# Side-chain swaps in a minibinder against an actinomycete polyketide cyclase

Target, a polyketide cyclase / dehydrase and lipid transport protein from Actinomycetes: MRVYEIDRSVAIRRPPDAVFALLADVQDVEPIPRRAPVEMVKEPLGATRIGTRWHERVRLLPGWWLRIESVVTELREPNLLGMDFRSRPWSGHLTYEISTDGDRGSVLHHHEILRVHRPLSALTRPIGRALERHIRERLADLRLVLEEGAPT

Starting 64-residue minibinder: EIPLDADDPEFRRLVARFLREAPDPAAAFRALARYLKENFGVPNSHGRLFFGFARVYREYRRGR

The two are predicted to dock like this:
């Protein structure tokens, strides 16, 4: 088993409460399975809290599904949201930490430890780099949506 | 019934409508998510909806 650690931060010109509110909204999902190849179930439905779980099935190939389970392990509004995740090829822990940055700003810090299981552990670096790119994009999207008002 | 995909023209029109009506893009996203949940019971709205919204918003900002 090999480990990849990710630390990424973004400065956002919004207070921690606003950052946390959007972050919690994008985590509060109620999937309804139909003919879709992707299934995601949140348990329990409603507000995210310690012990909230997501059960996700991701289609990697036709007829081949990866099952991922996630659980909220840490929650201290508006500063901290932490989750464990687990699947057969990998597992880990992530945290979002939100601290004040001046009078009107925040720093959103994403810390993640990815554990890649055998036999995929030889691919830990490329898997970790792909995850890190995804995290950078998500943080940039959150900043964009939080900072920009509608143009006048 | 609506695809949550930035490449879908109906989704793009819906996002643009909420962006015009809301005071800021975070408010637009929250209103869109509520609308879809209340009217369509949309599954998989978590990361998929937000990423689709953000991609449309980037185009909205540039091209109007």
């Amino acid at each position: 088993m090999r480990v990849y650690e990710i630390d990424r931060s973004v400065a956002i010109r919004r207070p921690p409460d606003a950052v946390f509110a959007l972050l919690a909204d994008v985590q509060d999902v109620e999937p309804i399975p139909r003919r879709a190849p992707v299934e995601m179930v949140k348990e329990p439905l409603g507000a995210t809290r310690i012990g909230t779980r997501w059960h996700e099935r991701v289609r990697l190939l036709p007829g081949w599904w990866l099952r991922i389970e996630s659980v909220v392990t840490e929650l201290r509004e508006p500063n901290l949201l932490g989750m464990d995740f687990r699947s057969r090829p990998w597992s880990g822990h992530l945290t979002y930490e939100i601290s004040t940055d001046g009078d009107r700003g925040s720093v959103l810090h994403h810390h993640e430890i990815l554990r890649v299981h055998r036999p995929l552990s030889a691919l830990t670096r490329p898997i970790g780099r792909a995850l890190e790119r995804h995290i950078r994009e998500r943080l940039a999207d959150l900043r964009l949506v939080l900072e920009e008002g509608a143009p006048t | 019934e609506i695809p949550l995909d930035a490449d879908d023209p109906e989704f793009r029109r819906l996002v643009a409508r909420f962006l015009r009506e809301a005071p800021d893009p975070a408010a637009a996203f929250r209103a869109l998510a509520r609308y879809l949940k209340e009217n369509f019971g949309v599954p998989n709205s978590h990361g998929r909806l937000f990423f689709g919204f953000a991609r449309v918003y980037r185009e909205y900002r540039r091209g109007r």

The site was a largely helical surface where target Leu22, Val26, Leu142, Leu144 and Val145 formed a hydrophobic patch, bordered by Asp25, Glu30, Asp141 and Glu148. The binder met it with its second and third helices. All structures and binding effects below were computed, not measured.

Each variant was built on, and compared with, the current lead, initially the starting design. Swapped residues are always the binder's.

## Pro25→Ala/Phe50→Met/Arg58→Glu

Introducing these swaps gave much looser predicted binding, with no reliable placement on the target. Pro25 had rested against target Val145 and Glu148, Phe50 had covered the hydrophobic patch, and Arg58 had formed a salt bridge with target Asp141. Putting glutamate opposite that aspartate was a plausible culprit, though all three contacts changed together.

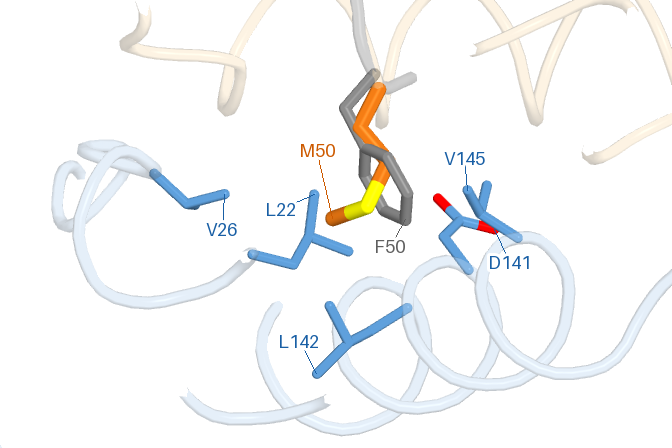
Phe50→Met beside target Leu22, Val26, Leu142 and Val145, with the old side chain gray, the new one orange and target residues blue. Throughout, dashed lines are the polar contacts of just the one model drawn; a bond that most other predictions lack is treated as absent in the text.

## Phe53→Tyr/Tyr57→Ser

This variant was predicted to bind far less strongly, and its position was uncertain. Phe53 had contacted target Val145, while Tyr57 lay across target Leu144 and Glu148. Serine may have been too short to cover that surface, or the added hydroxyl at 53 may have suited its nonpolar neighbour poorly.

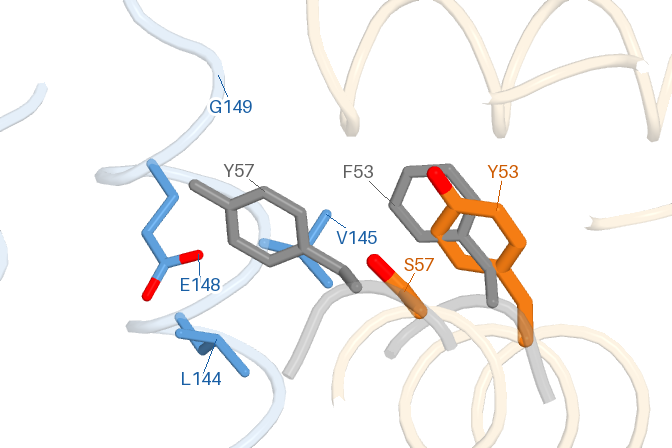
Phe53→Tyr/Tyr57→Ser near target Leu144, Val145 and Glu148.

## Pro43→Ile/Ala54→Lys

With these swaps introduced, predicted affinity fell sharply and no dependable complex emerged. Pro43 had only grazed target Glu30, whereas Ala54 sat against target Asp141. Lysine offered a complementary charge, but may have been too long for that spot.

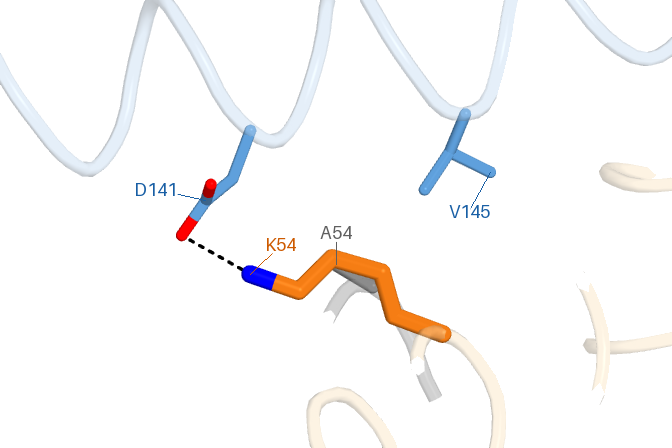
Ala54→Lys beside target Asp141 and Val145.

## Pro43→Glu/His46→Gly

This pair was predicted to be about level with the current lead. Glu43 found no lasting partner, and Gly46 gave up histidine's contacts with target Val26 and Val29, only brushing Gln27 and Met40. A new salt bridge from binder Asp7 to target Arg35 and a backbone hydrogen bond from binder Gly47 to target Gln27 may have compensated.

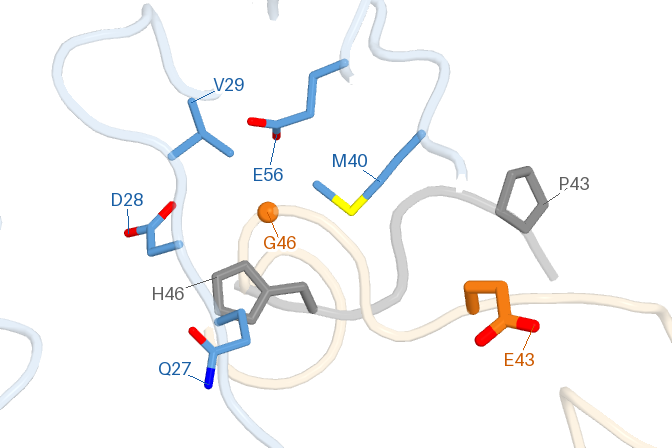
Pro43→Glu/His46→Gly near target Gln27, Val29 and Met40, with the old binder laid onto the new pose.

## Ser45→Asp/Arg58→Lys

Modelled affinity following these swaps turned out essentially unchanged. Ser45 had skimmed target Val29, and Asp45 leaned on target Met40. Lys58 kept both the salt bridge to target Asp141 and the contact with Leu144, suggesting that either long, positive side chain could do this job.

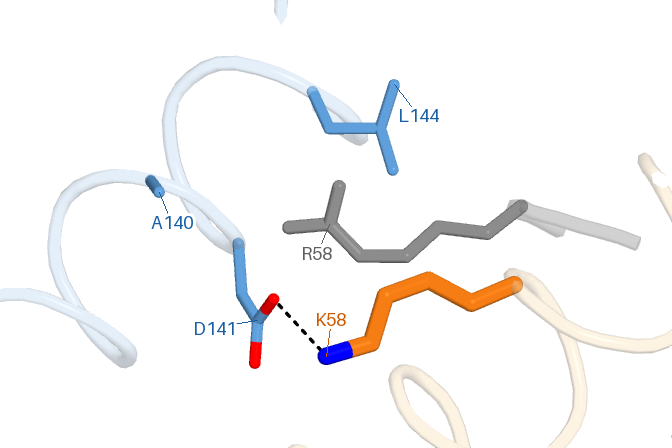
Arg58→Lys beside target Asp141 and Leu144.

## Ala26→Leu/Phe29→Tyr/Ala54→Val

This variant brought a large predicted affinity gain and became the current lead. Ala26 had hardly reached target Val145, but leucine spanned both Leu22 and Val145. Tyr29 retained the ring's contacts with target Leu22 and Val26, and Val54 stayed against target Asp141. Binder Phe51 also gained target Asp141, while binder Pro25 lost target Val145. Better filling of the hydrophobic patch was a likely explanation, although no swap was tested alone.

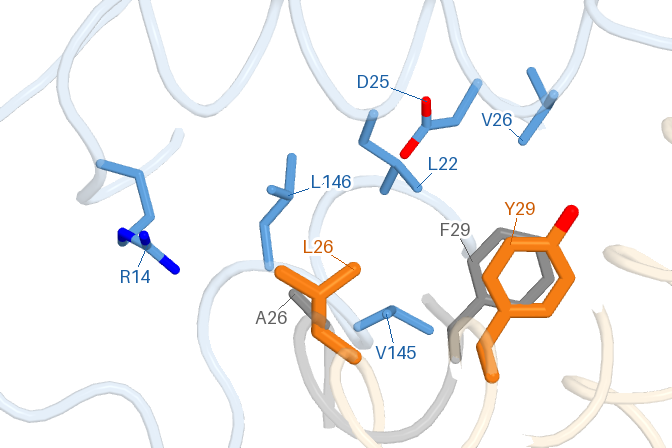
Ala26→Leu/Phe29→Tyr near target Leu22, Asp25, Val26 and Val145.

## Pro25→Ala/Phe51→Tyr

Making these swaps loosened predicted binding. Ala25 kept proline's contact with target Glu148 and added Val145. Phe51 had lain against target Arg138 and Asp141, but Tyr51 instead contacted and hydrogen-bonded to target Arg34. Binder Arg55 also came near target Arg35, so the new hydrogen bond may have been outweighed by lost packing and charge repulsion.

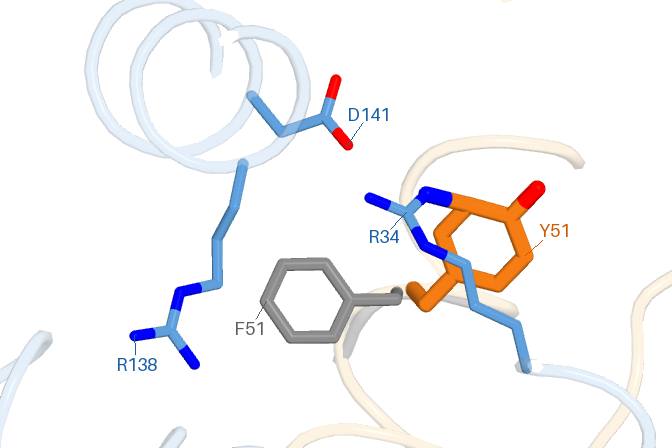
Phe51→Tyr with target Arg34, Arg138 and Asp141.

## Arg30→Glu/Arg48→Ser

This variant was predicted to bind less strongly. Arg30 had been in light contact with target Ala21, Leu22 and Asp25, whereas Glu30 had no steady partner. Ser48 kept only a trace of arginine's contact with target Val38. Binder Phe51 picked up target Asp28, but removing positive charge facing an acidic surface may have mattered more.

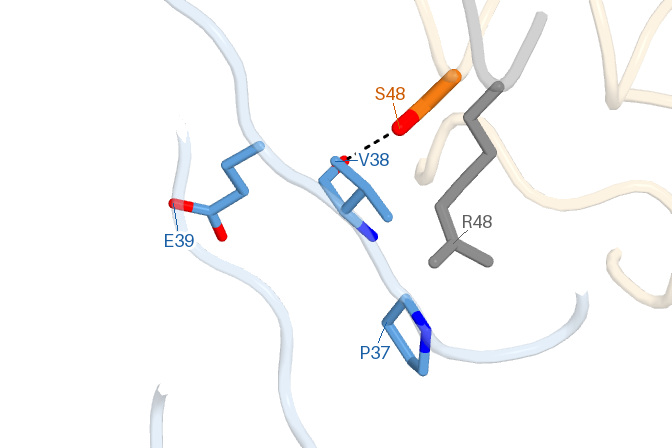
Arg48→Ser near target Pro37, Val38 and Glu39.

## Arg48→Lys/Arg61→Tyr

With this pair in place, modelled affinity fell. Lys48 exchanged contact with target Val38 for hydrogen bonds to the backbone of target Arg34 and Ala36, and binder Phe51 also met target Arg34. Tyr61 lost arginine's salt bridge to target Glu148 and found no replacement, which plausibly contributed to the drop.

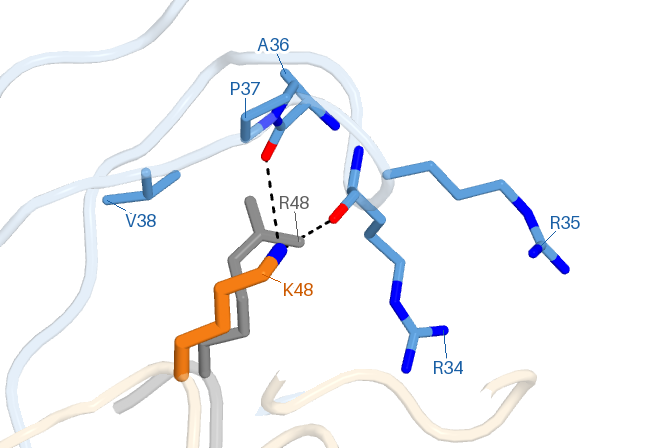
Arg48→Lys near target Arg34, Ala36 and Val38.

## Phe51→Leu/Val54→Asn

The prediction here was a large regression from the current lead, without a trustworthy pose. Both original side chains had touched target Asp141, and Phe51 also met target Arg138. Trading a broad ring for leucine and valine for a polar amide may have undone a close nonpolar fit.

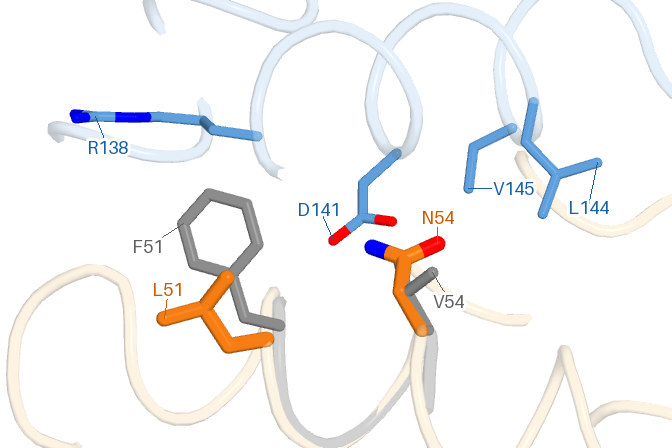
Phe51→Leu/Val54→Asn near target Arg138 and Asp141, with the variant laid onto the earlier design's pose.

## Asp24→Glu/Pro25→Phe

Predicted affinity turned out much lower, and the binder could not be placed with confidence. Asp24 had rested on target Gly149 and Pro25 on target Glu148. Both replacements were larger, so crowding where the binder's second helix begins was one possible cause.

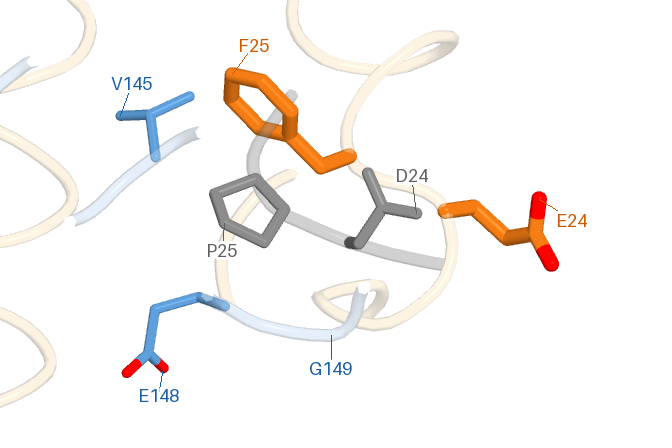
Asp24→Glu/Pro25→Phe near target Val145, Glu148 and Gly149, with the variant laid onto the earlier design's pose.

## Asn44→Leu/Arg58→Phe

These swaps produced a large predicted affinity loss and left the binding mode unresolved. Asn44 had no steady target contact at this stage. Phenylalanine could not reproduce Arg58's salt bridge to target Asp141, which lysine had preserved. That fitted a need for positive charge at 58, without clearing Leu44.

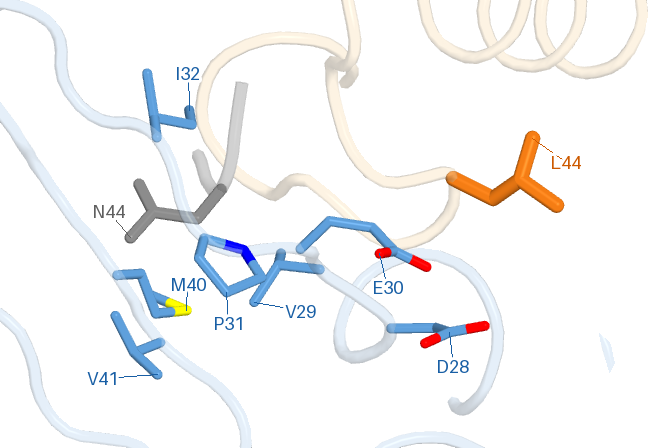
Asn44→Leu near target Val29, Glu30, Ile32 and Met40, with the variant laid onto the earlier design's pose.

## Arg48→Leu/Phe50→Glu

Introducing this pair made modelled binding far looser, and the binder shifted. Phe50 had contacted target Leu22, Val26, Asp141, Leu142 and Val145; Glu50 gave these up for a salt bridge to target Arg138. Leu48 lost target Val38, while binder Leu26 left target Leu22 and binder Phe51 left target Asp141. An ion pair was apparently a poor substitute for the hydrophobic centre.

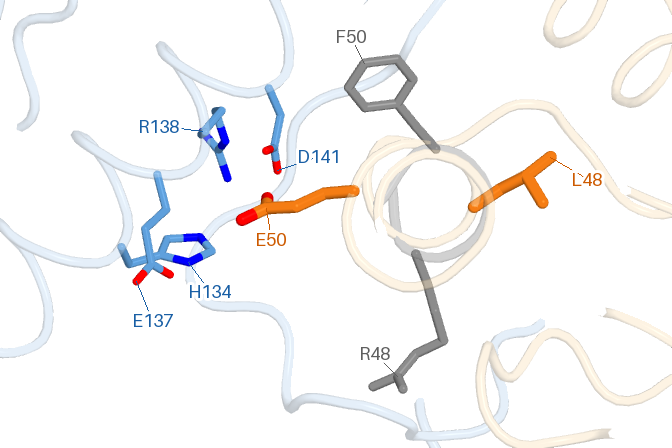
Arg48→Leu/Phe50→Glu near target Arg138 and Asp141, with the old binder laid onto the new pose.

## Pro25→Tyr/Phe40→Met

This variant was expected to bind much less strongly, with no convincing docked arrangement. Phe40 had no steady target partner, whereas Pro25 adjoined target Glu148. As with phenylalanine earlier, an aromatic ring at 25 may have been too bulky, though both rings arrived alongside another swap.

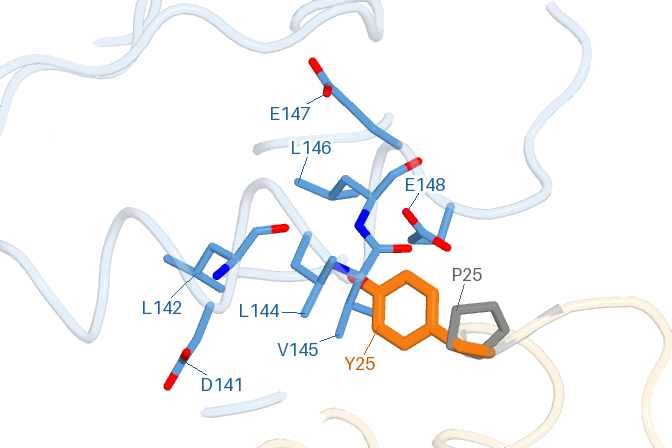
Pro25→Tyr near target Leu144, Val145 and Glu148, with the variant laid onto the earlier design's pose.

## Phe40→Arg/His46→Arg

With these arginines introduced, predicted affinity rose, and the variant became the current lead. Position 40 still had no steady contact. His46 had only grazed target Val26, but Arg46 lay along target Asp25, Val26 and Asp28, forming a salt bridge with Asp25 and a backbone hydrogen bond with Asp28. Binder Tyr29 also hydrogen-bonded to target Asp25. Arginine's reach and charge seemed well matched to this acidic edge.

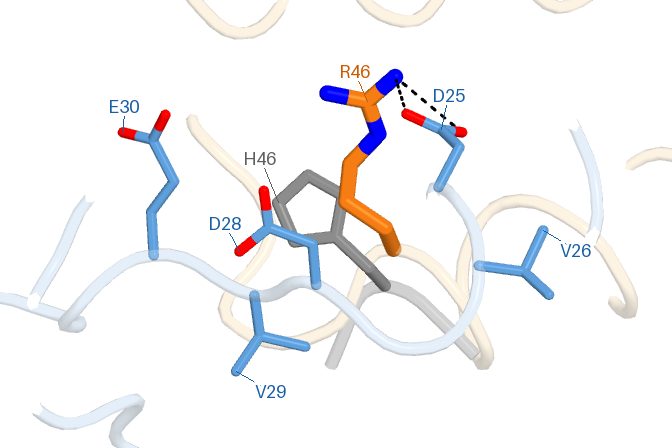
His46→Arg beside target Asp25, Val26 and Asp28.

## Pro43→Gln/Gly63→Ala

This pair was a predicted improvement and took over as the current lead. Direct contacts explained little: Gln43 brushed target Ile32, as proline had, plus Glu39, and position 63 stayed off the interface.

Nearby, binder Asn44 gained a hydrogen bond to the backbone of target Met40, binder Arg40 met target Pro33, and binder Tyr29 settled against target Asp25. Binder Ser45 and Arg48 lost target Met40 and Val38, respectively. Removing proline may have let the loop adjust, while alanine may have steadied the helix end.

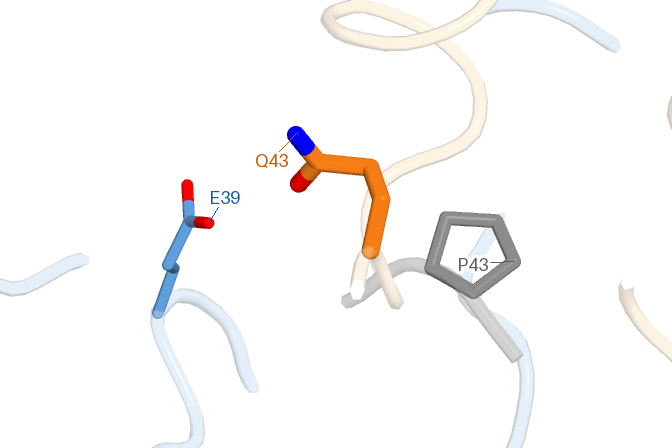
Pro43→Gln near target Glu39.

## Arg46→Glu/Arg48→Lys

Computed affinity following these swaps turned out lower, and the binder moved. In the current lead, Arg46 formed salt bridges with target Asp25 and Glu30, and Arg48 with target Glu39 and Glu56. Both replacements made only glancing contacts. Binder Tyr29 lost target Asp25, binder Lys37 lost packing against target Glu30, and binder Arg55 approached target Arg35. Charge reversal at 46 was a likely factor, but lysine also failed to retain the bridges at 48.

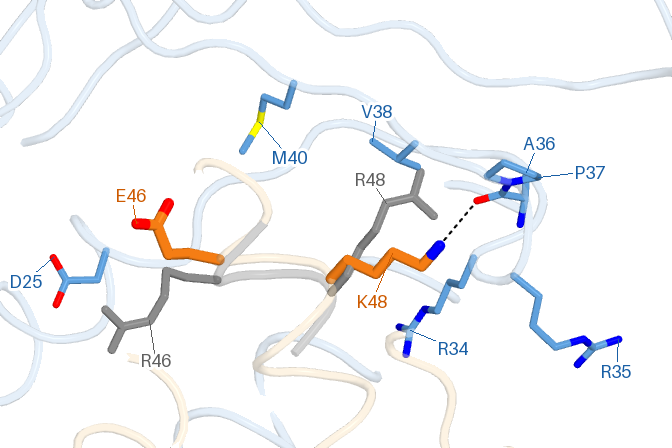
Arg46→Glu/Arg48→Lys near target Asp25, Pro37 and Val38.

## Arg40→Phe/Asn44→Leu

This variant showed a predicted affinity loss. Phe40 only skimmed target Arg34, where arginine had rested on target Pro33. Asn44 had contacted target Ile32 and hydrogen-bonded to the backbone of Glu30 and Met40; Leu44 merely brushed target Val29 and Glu30. Leucine has no side-chain amide, which may have cost the loop its anchoring.

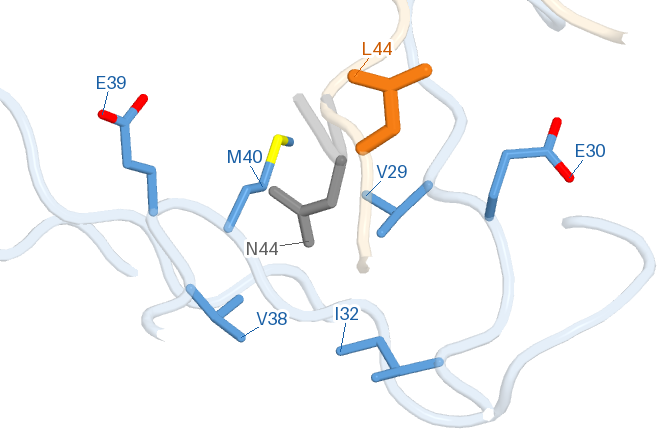
Asn44→Leu near target Glu30, Ile32 and Met40.

## What this target wants from a binder

The best design overall was the Pro43→Gln/Gly63→Ala variant, which also carried Ala26→Leu/Phe29→Tyr/Ala54→Val and Phe40→Arg/His46→Arg. It was predicted to bind far better than the start, with a confidently modelled interface.

Final sequence: EIPLDADDPEFRRLVARFLREAPDPLAAYRALARYLKENRGVQNSRGRLFFGFVRVYREYRRAR

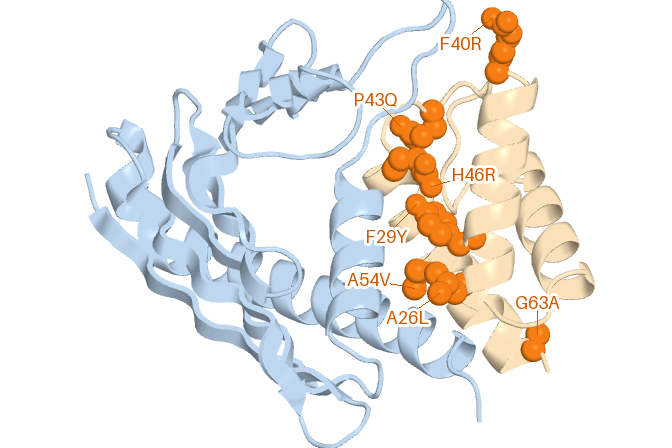
The whole final complex, with the target pale blue, the binder pale orange and side chains that differ from the start as orange spheres.

The predictions favored a well-filled hydrophobic centre, with binder Phe50 and Leu26 covering the patch around target Leu22 and Val145. Around it, they favored binder Tyr29 against target Leu22 and Asp25, Phe51 against target Val26, Arg138 and Asp141, compact Val54 against target Asp141, and Tyr57 across target Leu144 and Glu148.

At the acidic rim, they favored long, positive binder side chains: Arg46 for target Asp25 and Glu30, Lys37 for Glu30, Arg48 for Glu39 and Glu56, arginine or lysine at 58 for Asp141, and Arg61 for Glu148. Binder Asn44 tied the loop to the target backbone.

Since swaps always came in groups, the warnings apply most firmly to the combinations tried. The predictions argued against aromatic bulk at binder position 25, replacing the phenylalanines at 50 and 51, lysine or asparagine at 54, serine at 57, leucine at 44, and glutamate facing the acidic rim at 30, 46 or 58.